# A nanobody against a bacterial Aha1-like domain

The surface this nanobody covers combines a helical stretch, tryptophan-bearing strands and several loops rich in polar residues. It belongs to a bacterial Activator of Hsp90 ATPase homologue 1/2-like C-terminal domain-containing protein. All complexes here are modelled, and all binding outcomes are predictions drawn from them, not measurements.

Target sequence: MDISKTYDLPFAASVVFAAWVSPRSVISPATRIEVDPRPGGKMRVFVDHPGGTDSTNGNFLEFVTNERLRYTWEWNNDGEETEITVDFGKTDIGTRIILTHIGFQKDTSRDMHDAGWDSYVAGLTELLQSSED

Starting nanobody: EVQLVESGGGLVQPGGSLRLSCAASGSLDNNGVMAWYRQAPGKGRELVAGILNGGRTIYADSVKGRFTISRDNAKNTLYLQMNSLRPEDTAVYYCAFAWGWFVSDSGFVYWGQGTLVTVSS

Numbering runs sequentially along each chain and follows no antibody scheme. The binder's CDR2 loop lies along the target's helix, from D111 to D118. Its CDR3 loop reaches the same helix, the strand residues H49 and W75, and neighbouring loops. Each trial alters the current lead, initially the starting nanobody, and is compared with it.

## Along the helix

Trial 1 combines F108L and Y110L in CDR3. F108 rests against target M112, while Y110 only grazes target P50 and G51. The variant is predicted to bind about as strongly as the current lead, which stays. Neither leucine keeps a steady contact, and binder N53 gains a hydrogen bond to target S119. The two rings appear dispensable, at least when leucines replace them.

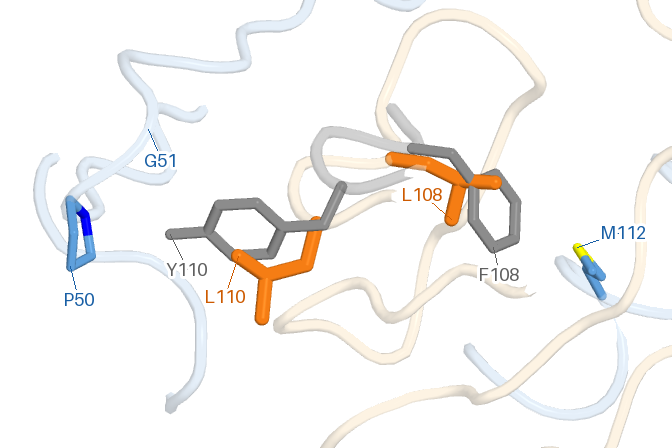
F108L and Y110L near target P50, G51 and M112, with old side chains in gray, new ones in orange and target residues in blue. Dashes in these pictures mark polar contacts in a single prediction; the text counts only contacts that most of the models share.

Trial 2 makes R56H and I58V in CDR2. R56 forms salt bridges with target D114 and D118, touches A115 and lies near the like charge of K5; I58 contacts target D111 and M112. The pair leaves the predicted interaction roughly unchanged and is not kept. H56 meets target S119, which binder W101 no longer touches, and V58 retains only target D111. Relief from the repulsion by target K5 may partly offset the lost salt bridges.

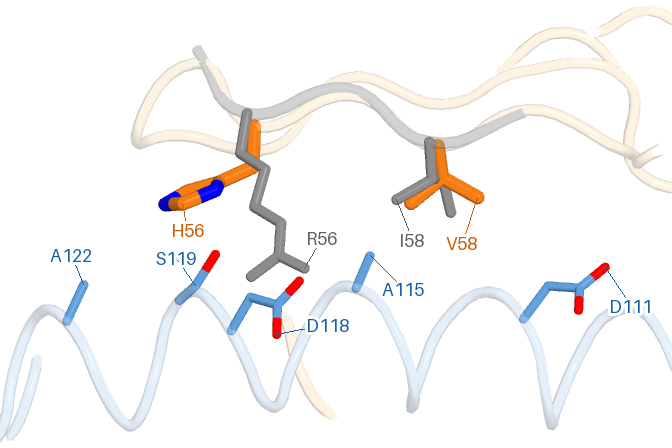
R56H and I58V near target D111, A115, D118 and S119, with the old binder laid onto the new pose.

## Where CDR3 meets the target's loops

Trial 3 pairs S106P with F108W. S106 hydrogen-bonds to target N76 and D78, also using its backbone for N76, and F108 contacts target M112. We would expect weaker binding than the current lead's, so both changes are dropped. The variant cannot be placed reliably on the target. Proline lacks serine's hydroxyl and backbone NH, a plausible cost, but the bulkier tryptophan may also contribute.

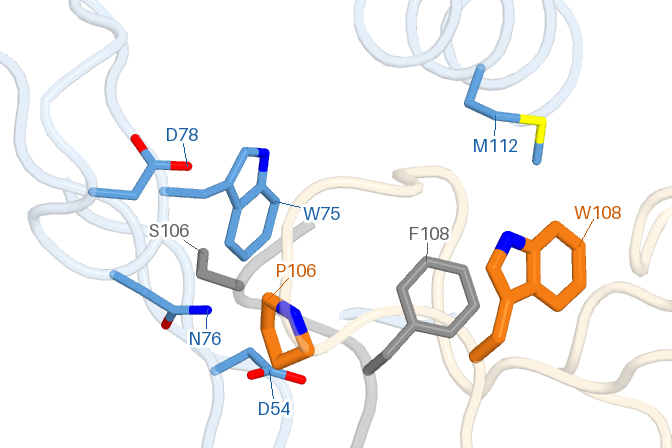
S106P and F108W with target D54, W75, N76, D78 and M112.

Trial 4, D105K, reverses the charge of a CDR3 residue that forms a salt bridge with target K106. The change is predicted to harm binding, and the aspartate stays. No dependable binding arrangement emerges, but replacing an attractive pair with two positive charges is a likely cause.

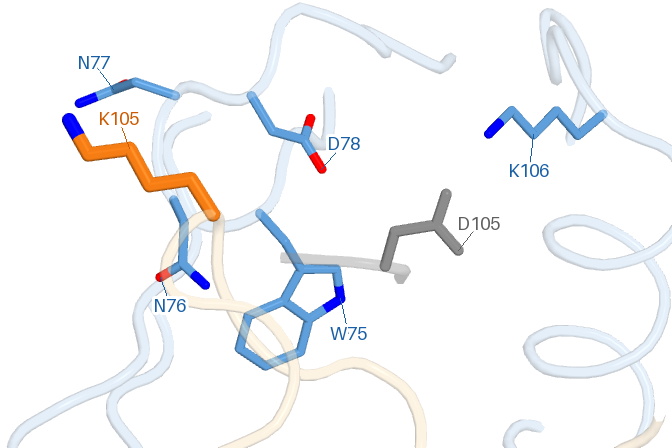
D105K near target N76, D78 and K106, with the variant laid onto the earlier design's pose.

Trial 5 makes W99Y in CDR3, where the tryptophan lies against target H49 and P50 and hydrogen-bonds to H49. The variant is computed to bind more strongly and becomes the current lead. Y99 touches both residues without the hydrogen bond. A smaller ring may fit this edge more comfortably, although the contacts alone do not explain the gain.

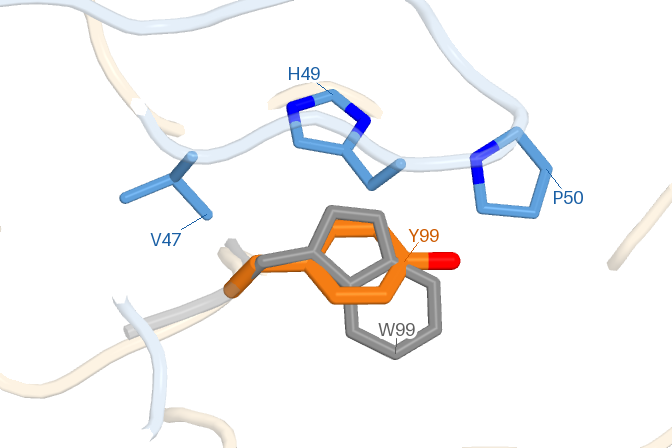
W99Y beside target V47, H49 and P50.

Trial 6 combines I58N in CDR2 with W101H in CDR3. I58 now touches target T108, D111 and M112. W101 contacts target P29, G116, S119 and Y120 and hydrogen-bonds to the backbone of S28. Together the changes make the predicted interaction far weaker, and neither is kept. The variant's placement is uncertain. Losing nonpolar surface at two sites may be responsible, but their shares cannot be separated.

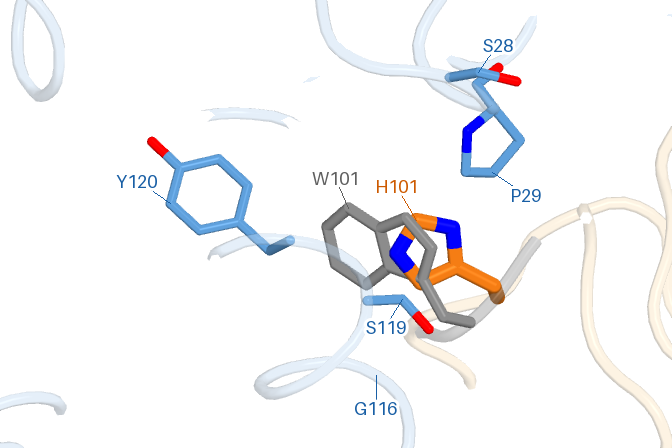
W101H among target S28, P29, G116, S119 and Y120.

Trial 7, Y99E, replaces the ring resting on target H49 and P50. Binding is expected to be weaker than the current lead's, so tyrosine stays. E99 merely brushes target P29. Binder R56 loses target A115 and D118, while binder N53 and W101 gain contacts, suggesting a shifted interface. A flexible, charged side chain probably cannot replace a ring's flat surface here.

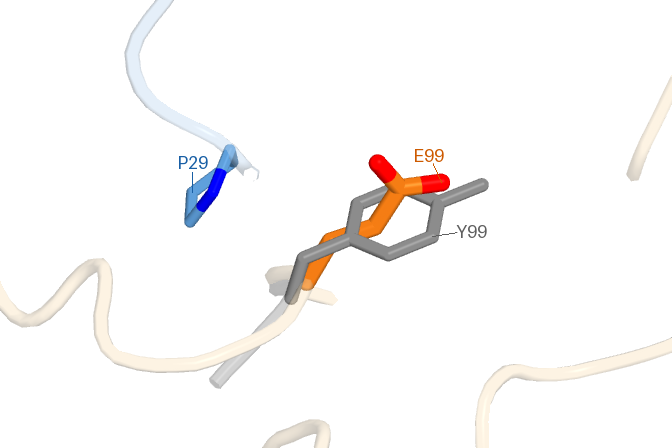
Y99E near target P29, with the old binder laid onto the new pose.

## Around the strands and the helix beside them

Trial 8 makes S104T at a CDR3 position that hydrogen-bonds to target D78. The change is predicted to benefit binding and joins Y99 in the current lead. T104 keeps the bond, while binder W101 loses contact with target G116. No added contact explains the gain; the branched side chain may steady the loop while preserving its hydroxyl.

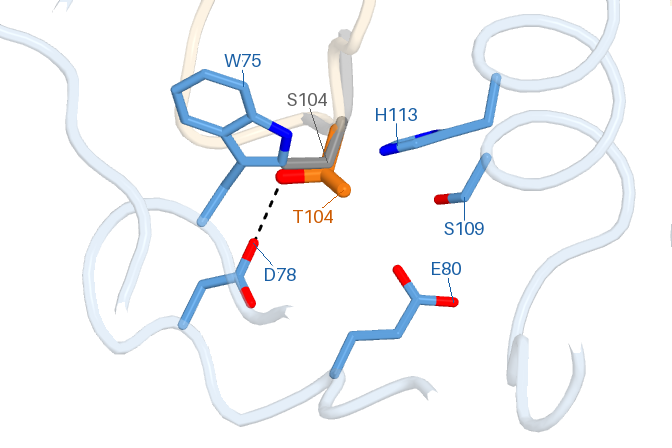
S104T with target W75, D78, E80, S109 and H113.

Trial 9 combines W101F and G107P in CDR3. W101 now contacts target P29 and S119, and G107 skims target D54 and N76. The variant is predicted to bind far less strongly than the current lead and is set aside. Its contacts cannot be assigned with confidence. Proline restricts the backbone where glycine allowed freedom and may distort the loop, though this trial alone cannot separate the changes.

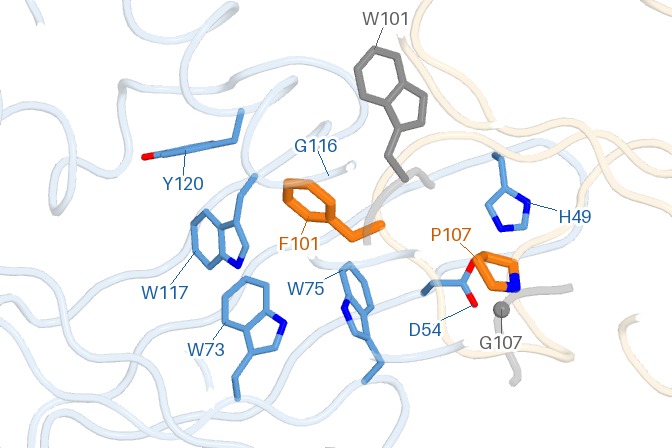
W101F and G107P with target D54, W73, W75, G116 and Y120.

Trial 10 pairs W101F with G107T, starting from the same residues and contacts. This pair strengthens the predicted interaction, and both changes enter the current lead. F101 nestles against target S28, P29, G116, S119 and Y120, and T107 against target D54 and W75. Binder T104 now touches target W75 and trades its bond to D78 for bonds to E80 and S109, while binder F102 loses its backbone bond to target W75.

Alongside F101, threonine is clearly favored over proline at position 107, perhaps because it adds contact without locking the backbone. The gain over the previous lead, however, can only be credited to the pair.

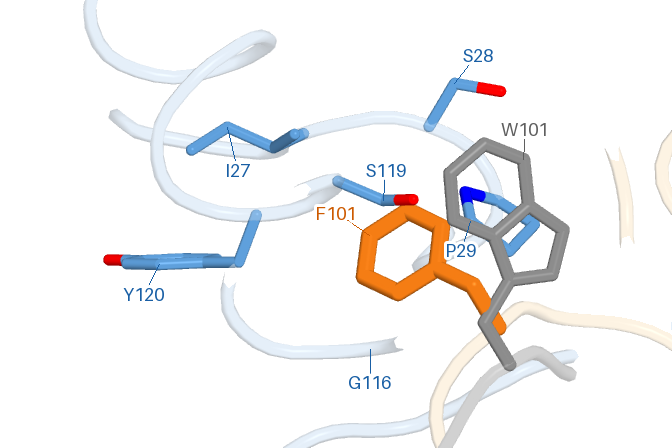
W101F among target I27, S28, P29, G116, S119 and Y120.

Trial 11, F101Q, puts an amide in place of the ring between the target's P29 loop and the helix around Y120. We would expect binding on par with the current lead's, and phenylalanine stays. Q101 retains only target P29 and S119. An aromatic ring therefore seems unnecessary here in this lead, despite its wider contacts.

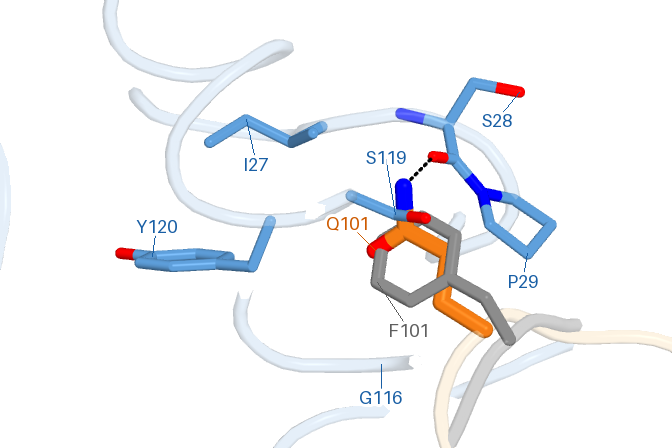
F101Q with target S28, P29, G116, S119 and Y120.

## Across the helix face and its edges

Trial 12 makes V109S in CDR3, where valine leans on target H49 and G51. The change is predicted to be about neutral and is not carried forward. S109 makes only glancing contact with target H49 and D54. Binder Y110 now touches and hydrogen-bonds to target H49, which may compensate, although binder R56 loses its salt bridge to target D118.

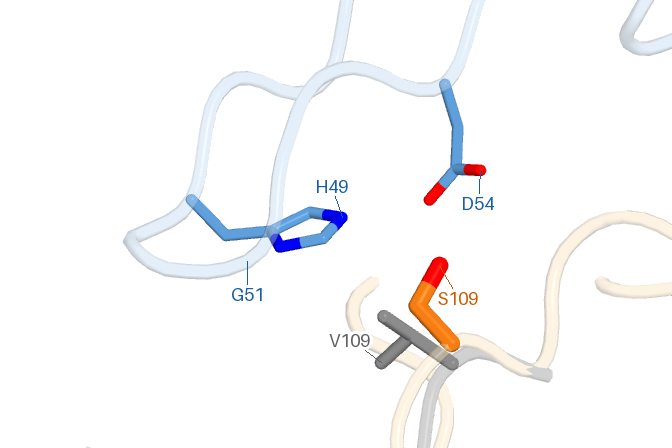
V109S beside target H49, G51 and D54.

Trial 13, R56W, replaces the CDR2 arginine that pairs with target D114 and D118 and touches A115. In the model, the variant binds less strongly than the current lead, so arginine stays. W56 keeps only target A115. The salt bridges also vanish in trial 2 without a clear penalty, so their loss is an incomplete explanation. Tryptophan's nonpolar bulk may suit this acidic patch poorly.

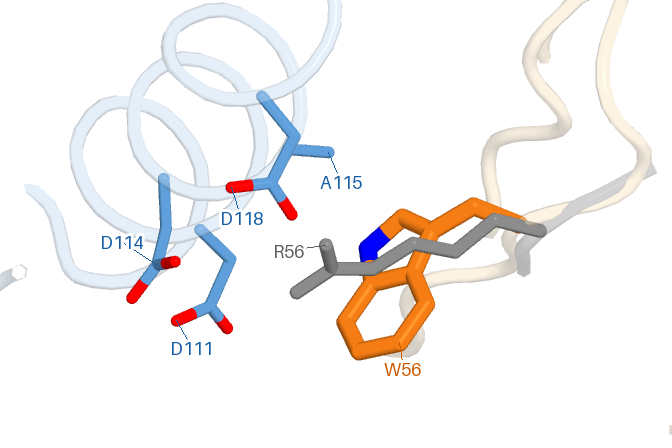
R56W near target D111, D114, A115 and D118.

Trial 14 combines F102Y and V103M in CDR3. F102 sits among target W73, W75, H113, G116, W117 and Y120; V103 touches target M112 and bonds through its backbone to H113. The pair makes the computed interaction far weaker and is discarded. M103 keeps valine's contacts. Y102 loses target H113 but hydrogen-bonds to W75 and the backbone of G116. Binder F101 loses target Y120, and binder T104 loses its bonds to target E80 and S109. Extra bulk from either change may displace the loop, costing more than the new bonds return.

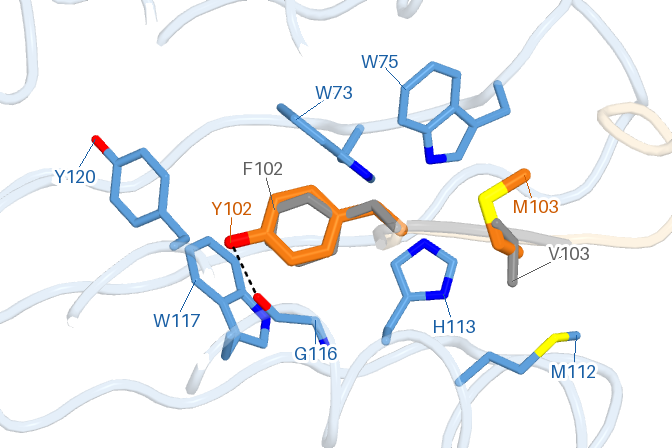
F102Y and V103M among target W73, W75, M112, H113, G116, W117 and Y120.

Trial 15 makes Y110R at the end of CDR3, where tyrosine lightly touches target P50 and G51. The change is predicted to be detrimental to binding and is not kept. R110 finds no steady partner. Binder I58 and F108 gain contacts, but binder F102 loses target Y120 and binder T104 loses its bond to target E80. Since leucine is tolerated here in trial 1, an indirect effect of arginine on the loop seems likelier than a need for the ring.

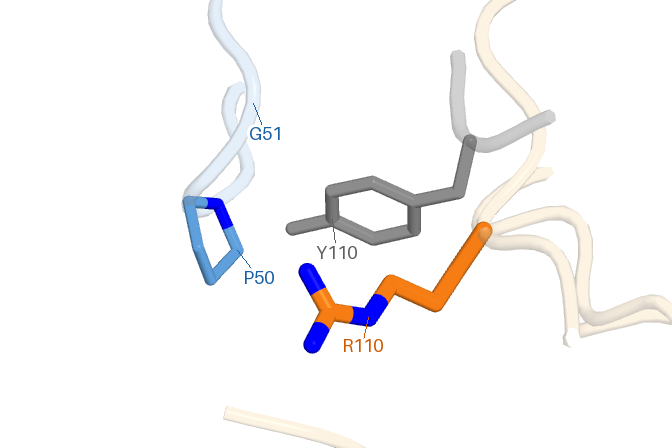
Y110R near target P50 and G51.

## The interface as a whole

The best design carries W99Y, W101F, S104T and G107T. It is predicted to bind far more strongly than the starting nanobody, with a confidently modelled interface.

Final sequence: EVQLVESGGGLVQPGGSLRLSCAASGSLDNNGVMAWYRQAPGKGRELVAGILNGGRTIYADSVKGRFTISRDNAKNTLYLQMNSLRPEDTAVYYCAFAYGFFVTDSTFVYWGQGTLVTVSS

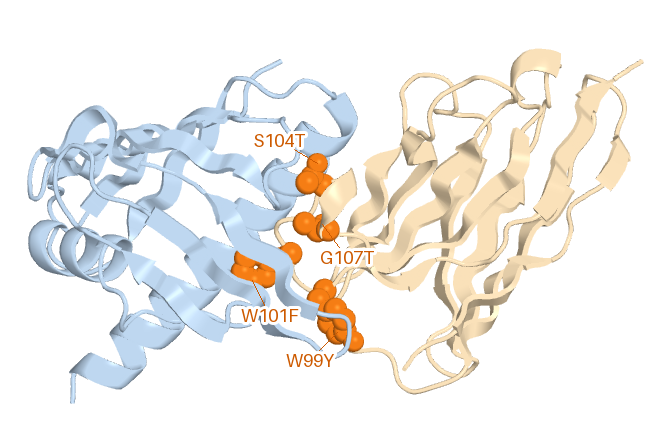
The final complex, with the target in pale blue, the binder in pale orange and side chains that differ from the start as orange spheres.

The predictions favor a binder whose CDR3 carries most of the interface. At its centre, F102 occupies the target's aromatic pocket and V103 meets target M112. Around them, the favored binder has tyrosine at 99 against target H49 and P50, an acid at 105 facing target K106, and small hydroxyl-bearing residues, T104, S106 and T107, near target W75 and the adjoining loop. Binder position 101 accepts phenylalanine or glutamine, and positions 108 to 110 tolerate some smaller side chains. In CDR2, R56 and I58 suit the target's helix, though histidine and valine together do about as well.

The predictions disfavor binder glutamate at 99, lysine at 105, tryptophan at 56, arginine at 110 and proline at 107. With the cause known only for each pair, they also argue against S106P with F108W, I58N with W101H, and enlarging binder positions 102 and 103 together.